# Shaping a minibinder against a bacterial YhcH/YjgK/YiaL family protein

The starting design is a helical minibinder of 69 residues, and it has no reliably predicted position on its target, a bacterial protein of the YhcH/YjgK/YiaL family.

Target sequence: MILAPLAHAERYLALHPLFSEAFAFLRRFDLDTLAPGIHAVRGDSVFAIVEAAEGRTREAARLESHRRYIDIQLILEGVDEMGWRPLSQCRQPLGDHDEDRDIRFFADAPATWVAAHAGMFCVFFPEDAHAPLVSSGPLRKVVMKVAVDASP

Starting design: RILSPLAARVVRMIRKALKRNGLSDDEIDRVVDYLVDEHDGEPGDLYYYYENFEHNDEDFRDFYDDFFR

This is the structural model for those sequences.
Amino acid sequence: MILAPLAHAERYLALHPLFSEAFAFLRRFDLDTLAPGIHAVRGDSVFAIVEAAEGRTREAARLESHRRYIDIQLILEGVDEMGWRPLSQCRQPLGDHDEDRDIRFFADAPATWVAAHAGMFCVFFPEDAHAPLVSSGPLRKVVMKVAVDASP
Amino acid sequence: RILSPLAARVVRMIRKALKRNGLSDDEIDRVVDYLVDEHDGEPGDLYYYYENFEHNDEDFRDFYDDFFR
């Protein structure tokens, strides 16, 4: 997993061929005005989910993992506390992988917690189980989905 | 109509949400065909309906009552 301020994004562009497109979207001047919901960037290889949430407790959060997509989660407002655990250490699945949502949940407790403040992003690869949206108040974020196997 | 890959995935998510709300396969086909045609298969518009069907029982119930009147 990666936790960094958006200003450092160029350090990570070499990790995937489509990261330059994903981070270009996150640097849009009009990013803060985008409607909640899904925004296509490059077919289904790169897309964004714009999200506003009330925040939840650590107890209510569940570890999730994705197989087809890498997450780049940029915090726009508020603070998103995110639990983390290597997927290889998750032993308590809560059902099967949902192929259409590209998600599986786990009852395992996070091993680590990080706090992403406004202007910071996290990258979660398929091996990174994460429990997001923990906050004492409302938050707003953009989740970029980058297809693992896609290239320009 | 040919859906973009992203729109096609959102349609599959809609179908599952409608199934969880108790619609029959015929009812699901009718709703999906209507939504795709009404919104020209645009994934953003379709995603709005997915969110309402998945997370808001009141909005789903109002839609169901109006659509199947």

All structures and binding outcomes here are computed predictions, with no measurement behind them. Each step applies one or more mutations to the best design so far, called the reference, and compares the variant with it. Mutated residues always belong to the binder, and target residues are identified as such.

## Helices 3 and 4

Step 1 changes Gly44 to Ser in helix 3, and the design ranks better. The start offers no trustworthy contacts for comparison, while in the variant Ser44 just grazes target Ile38. So light a touch hardly explains the gain. Serine restricts the backbone more than glycine does, so it may help by steadying this part of the helix. Ser44 is carried forward.

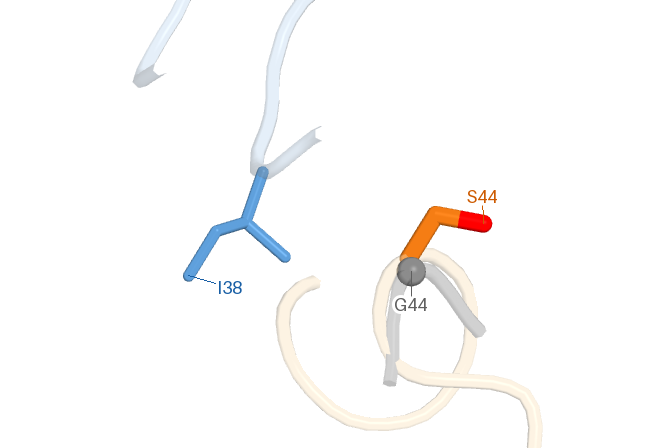
Gly44 to Ser beside target Ile38, with the old residue in gray, the new one in orange and the target in blue. In every panel, a dashed line is a polar contact in that particular model; some don't hold up in repeat predictions, and the text doesn't count them.

Step 2, Arg61 to Glu in helix 4, leaves the ranking about where it was. Neither side chain keeps a stable contact with the target, which is probably why even a reversal of charge matters so little. The reference retains Arg61.

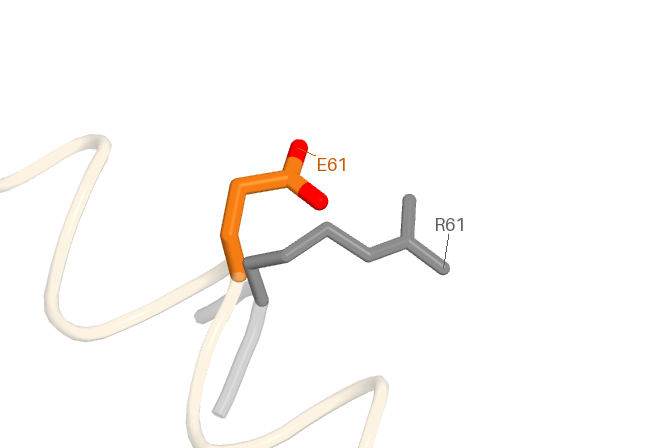
Arg61 to Glu, with no target residue near enough to be drawn.

## Along helix 1

In step 3, Pro5 to Asn, the modelled interaction gets weaker. Pro5 lies early in helix 1 and rests against target Asp44, whereas the asparagine variant cannot be placed with confidence. Proline provides a compact nonpolar ring and a constrained backbone, and a flexible polar residue may supply neither the surface nor the shape needed here. Pro5 stays.

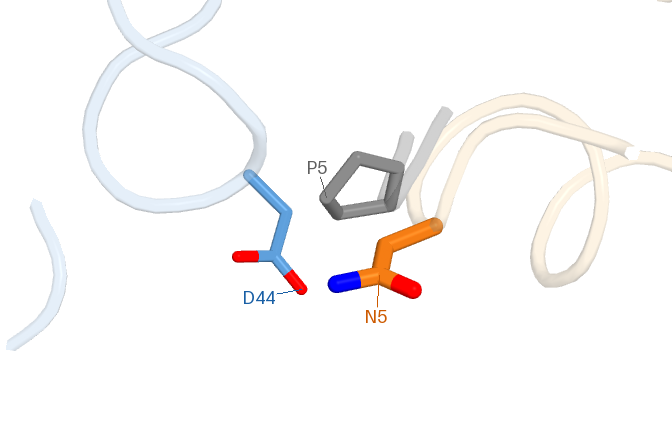
Pro5 to Asn next to target Asp44.

Step 4 takes the neighbouring Leu6 to Trp, and predicted affinity decreases sharply. Leu6 nestles among target Ile38, Ala40, Asp44 and Phe47, a mostly hydrophobic patch formed by strand residues and an adjoining loop. With tryptophan, the binder has no dependable placement. The large indole ring probably does not fit where leucine does, and the mutation is dropped.

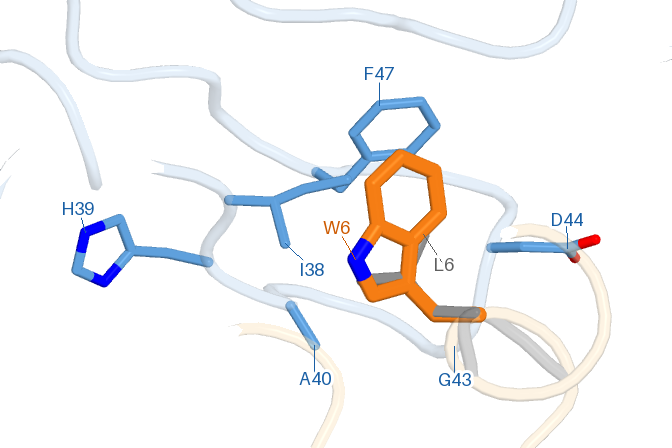
Leu6 to Trp overlaid on the reference pose, with target residues including Ile38, Ala40, Asp44 and Phe47.

Step 5 combines Pro5 to Leu, Arg12 to Thr and Met13 to His, all in helix 1, and ranks far worse. In the reference, Pro5 meets target Asp44, Arg12 forms a salt bridge with target Asp100, and Met13 leans on that same aspartate. The variant's position is too uncertain to give new contacts. Losing the ring, the positive charge or the flexible methionine could each matter, but their effects cannot be separated. None of the three mutations is kept.

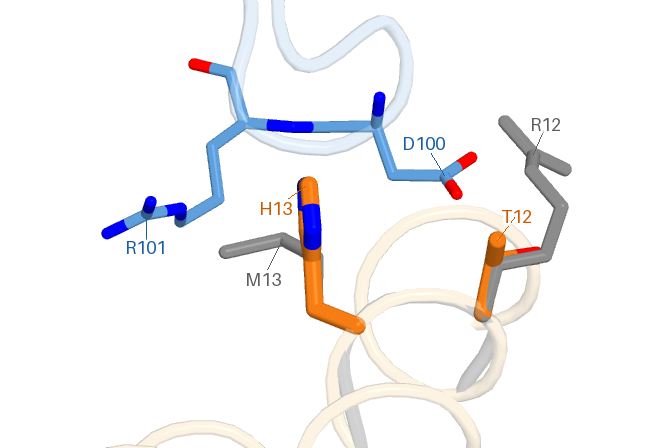
Met13 to His and Arg12 to Thr overlaid on the reference pose, near target Asp100 and Arg101.

## Around the target's charged loop

Step 6 changes Tyr50 to Arg in helix 3, and the predicted effect is roughly neutral. Tyr50 only brushes target Arg101, and its replacement brings a second positive charge close to that residue. Meanwhile, binder Lys16 gains packing against target Asp98 and loses its salt bridge with target Asp100. Like charges normally repel, but exposed, flexible side chains may soften the cost. Tyr50 remains in the reference.

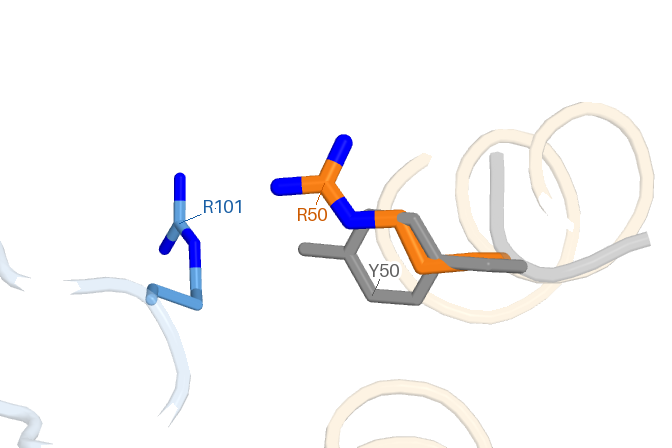
Tyr50 to Arg alongside target Arg101.

Step 7 brings together Arg12 to Lys in helix 1, Asp26 to Glu in helix 2 and Pro43 to Glu in helix 3, and the modelled interaction gets stronger. Lys12 lies against target Asp100 without the salt bridge that arginine makes. Position 26 has no lasting target contact in either form. Glu43 packs against target Ile38, which proline only skims, perhaps because its longer side chain offers methylene groups to the isoleucine.

Other binder residues adjust too. Tyr47 gains contact with target Ile49, Met13 shifts from target Asp100 to Arg101, and Lys16 exchanges its salt bridge with target Asp98 for packing. The pattern suggests a closer fit against the target's strands, although no single mutation can take the credit. All three enter the reference.

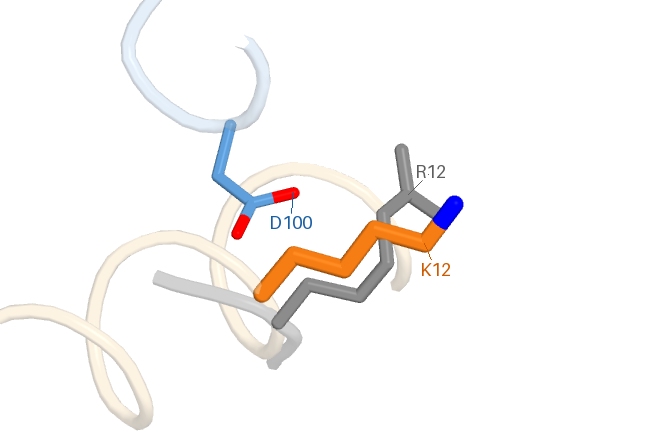
Arg12 to Lys beside target Asp100.

## The target's hydrophobic patch

Step 8 tries Leu6 to Trp on the updated reference, and it ranks far worse. Leucine still sits among target Ile38, Ala40, Asp44 and Phe47, and tryptophan again leaves the binding arrangement unresolved. The mutations adopted in between apparently make no room for it, so Leu6 stays.

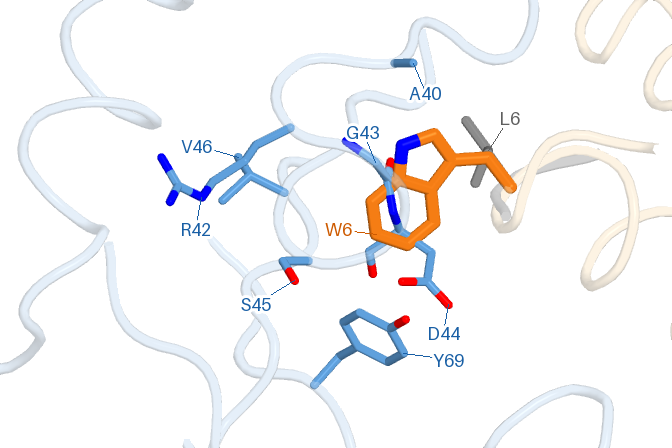
Leu6 to Trp superimposed on the reference pose, with target residues including Ala40, Arg42, Asp44 and Tyr69.

For step 9, Pro5 to Ser, Leu6 to Met and Glu54 to Tyr, the predicted effect is strongly negative. The first two mutations alter the helix 1 residues at the hydrophobic patch and target Asp44. The third removes a helix 3 glutamate that both touches target Arg101 and forms a salt bridge with it, a pairing that neutral tyrosine cannot reproduce. No reliable pose emerges, and either region could be responsible. The set is discarded.

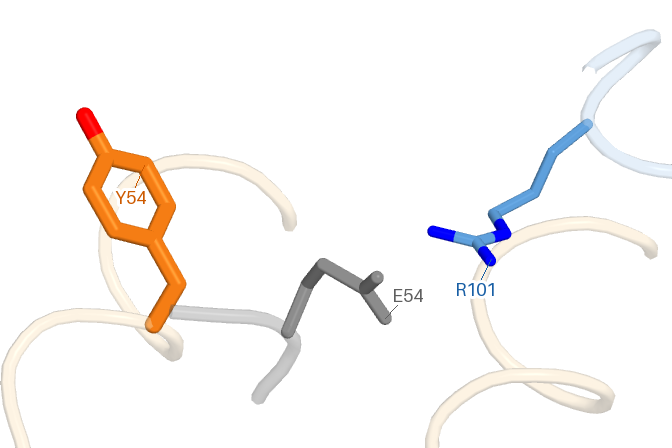
Glu54 to Tyr superimposed on the reference pose, near target Arg101.

Step 10 changes Leu6 to Val, and the modelled interaction gets much weaker. Leucine's fit against the patch gives way to an uncertain placement. Valine is also hydrophobic, but it is shorter, branches next to the backbone and is less suited to a helix. Since both a larger and a smaller residue fare badly, the position seems to depend on a particular shape. The reference is unchanged.

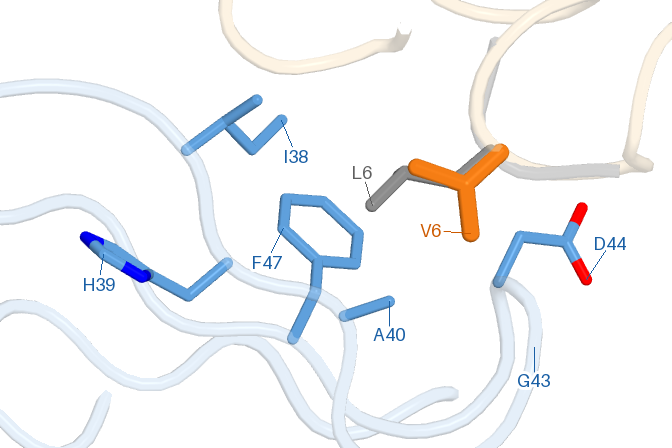
Leu6 to Val laid onto the reference pose, with target residues including Ile38, Ala40, Asp44 and Phe47.

## Helix 1 opposite the charged loop

With Met13 to Phe in step 11, predicted affinity decreases greatly. Methionine rests on target Arg101, while phenylalanine reaches both target Asp100 and Arg101. Elsewhere, however, binder Lys16 loses its packing with target Asp98, and binder Tyr50 and Glu54 lose theirs with target Arg101. The rigid ring may disturb how this loop meets both helices, so a contact gained locally has to be weighed against the whole interface. Met13 is retained.

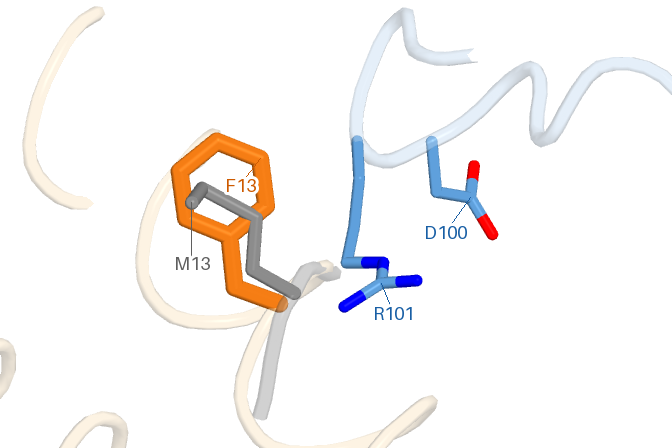
Met13 to Phe beside target Asp100 and Arg101.

Step 12, Lys16 to Arg, ranks about the same as the reference. Lysine lies along target Asp98 and Asp100 and forms a salt bridge with the latter. Arginine preserves both interactions with target Asp100 but gives up Asp98, and binder Met13 loses contact with target Arg101. Keeping the charge pair may be enough to hold the result level. Lys16 stays.

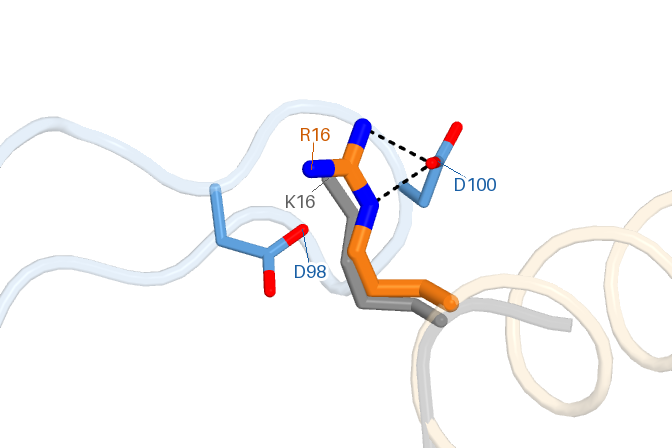
Lys16 to Arg with target Asp98 and Asp100.

Step 13 changes Arg20 to Ile, and predicted affinity increases. Arg20 forms a salt bridge with target Asp98 but also sits near the positive charge of target Arg101. Isoleucine touches both only lightly. Binder Lys16 gains packing against target Arg101, while binder Lys12 loses its contact with target Asp100. A plausible reading is that relieving the repulsion outweighs losing the salt bridge, since a charged side chain facing a mixed loop feels all its neighbours. Ile20 is carried forward.

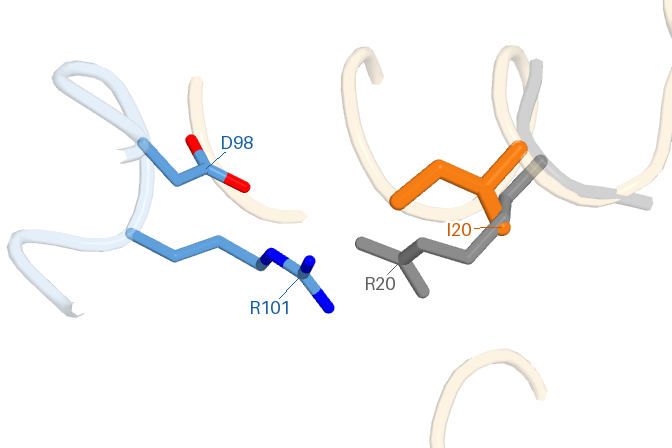
Arg20 to Ile near target Asp98 and Arg101.

## The nonpolar side chains of helix 1

Step 14, Leu6 to Phe, has a large negative predicted effect. Leucine contacts target Ile38, Ala40, Asp44 and Phe47, but the phenylalanine variant finds no well-defined position. Even with a target aromatic ring nearby, a flat ring seems a poor substitute for leucine's branched tip. This agrees with the shape preference inferred from tryptophan and valine, and Leu6 is kept.

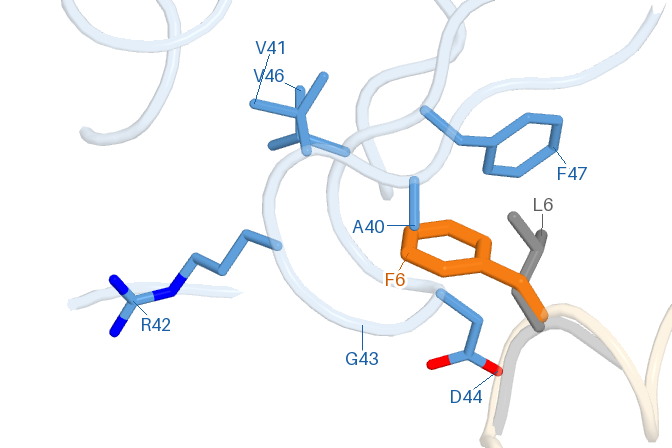
Leu6 to Phe overlaid on the reference pose, with target residues including Ala40, Asp44, Val46 and Phe47.

In step 15, Met13 to Tyr, the design ranks worse. Methionine contacts target Arg101, and tyrosine adds target Asp100. Binder Arg9 also gains packing with target Asp44, as does binder Val10 with target Ile38. These added contacts do not explain the decline. Both aromatic replacements lose ground, suggesting that a slender, flexible chain suits this loop better. Met13 remains.

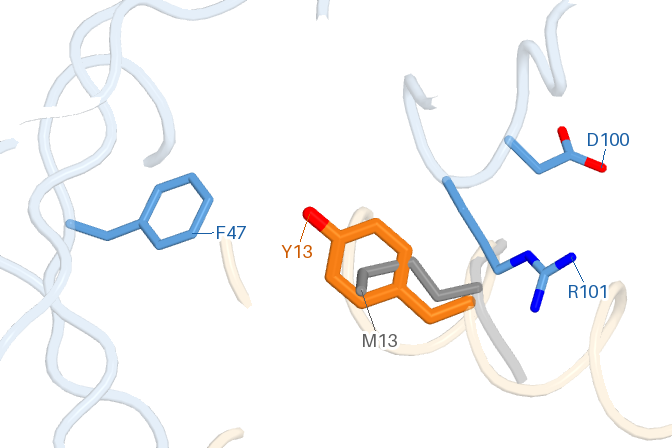
Met13 to Tyr with target Phe47, Asp100 and Arg101.

## The target's strands and neighbouring loops

Step 16 changes binder Glu51 to Arg in helix 3, and the predicted effect is positive. The glutamate has no persistent target contact, whereas arginine just reaches a strand residue that happens to share its number, target Glu51. No salt bridge is seen, but replacing a negative charge with a positive one near an acidic residue may improve the electrostatics at longer range. Arg51 joins the reference.

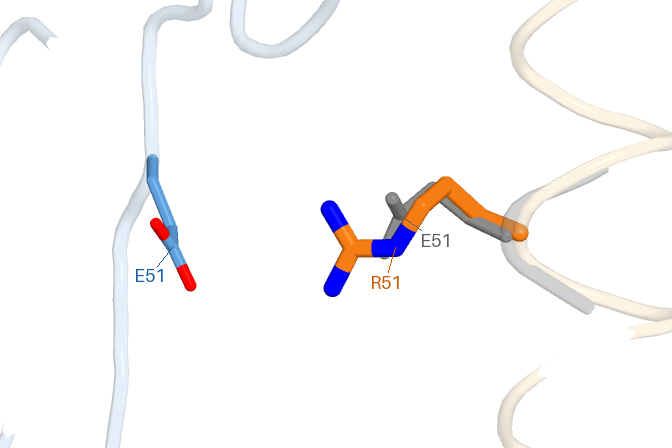
Binder Glu51 to Arg near target Glu51.

Step 17 takes Glu43 to Phe, and the modelled interaction becomes far weaker. Glu43 lies against target Ile38, while the variant cannot be positioned reliably. A hydrophobic ring might seem a natural partner for isoleucine, but it may be too bulky here, or the polar end of glutamate may be useful. Glu43 is retained.

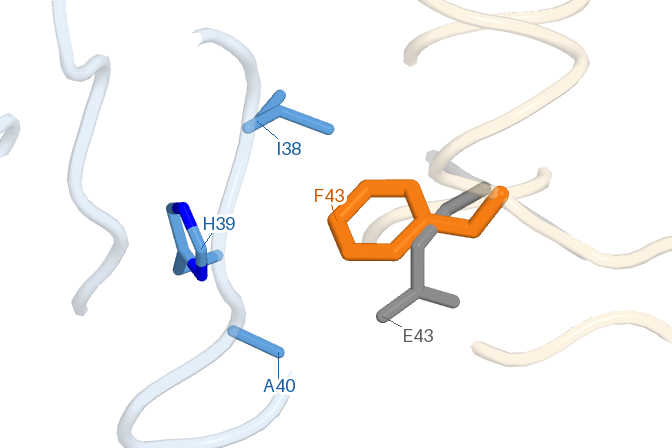
Glu43 to Phe laid onto the reference pose, beside target Ile38, His39 and Ala40.

Step 18, Arg9 to Val in helix 1, leaves predicted affinity essentially unchanged. Arg9 forms a salt bridge with target Asp44, packs against target Phe47 and Tyr69, and hydrogen bonds to that tyrosine. It also lies close to the like charge of target Arg68. Valine simply rests against target Asp44. Arginine's attractions may be offset by repulsion and by the cost of shedding water, leaving little net advantage. The reference keeps Arg9.

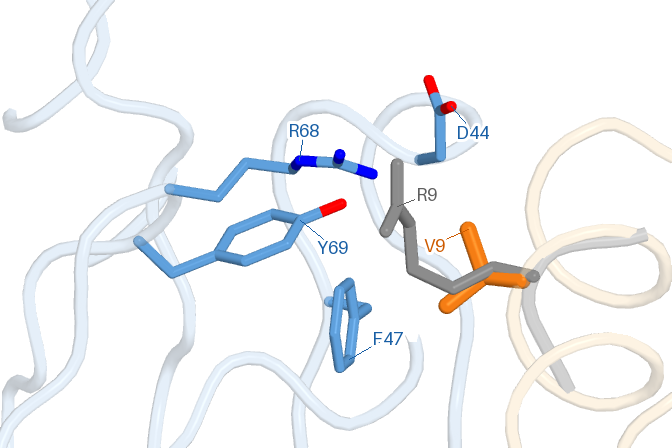
Arg9 to Val among target Asp44, Phe47, Arg68 and Tyr69.

## The whole interface

The best design is the one from step 16, carrying Arg12 to Lys, Arg20 to Ile, Asp26 to Glu, Pro43 to Glu, Gly44 to Ser and Glu51 to Arg. It ranks far better than the start, and its interface is predicted with confidence.

Final design: RILSPLAARVVKMIRKALKINGLSDEEIDRVVDYLVDEHDGEESDLYYYYRNFEHNDEDFRDFYDDFFR

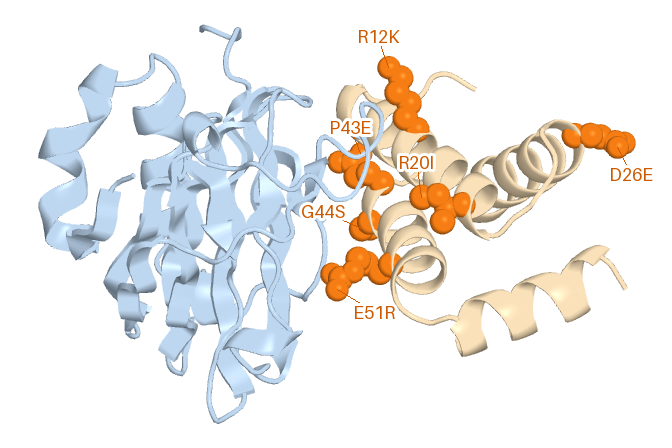
The final complex, with the target in pale blue, the binder in pale orange and the side chains that differ from the start as orange spheres.

The predictions favor a binder whose helices 1 and 3 cover both the target's hydrophobic strands and its charged loop. The clearest preference is for leucine at binder position 6, against target Ile38, Ala40, Asp44 and Phe47, with Pro5 beside it on target Gly43 and Asp44. From helix 3, Glu43 meets target Ile38 and Tyr47 covers target Gly37, Ile38 and Ile49, although Tyr47 is never varied. Serine is preferred to glycine at binder position 44.

At the charged loop, the predictions favor flexible methionine at binder position 13 and uncharged isoleucine over arginine at 20, with either lysine or arginine serving at 16. Arginine at binder position 51 is favored near target Glu51. Binder Arg9 and Tyr50 also contact the target, yet tolerate valine and arginine respectively.

The predictions argue against replacing Pro5, putting larger or smaller side chains in place of Leu6, and introducing aromatic rings at binder positions 13 and 43. On this surface, they favor side chains that match the local shape and surrounding charges over those that merely add bulk or contacts.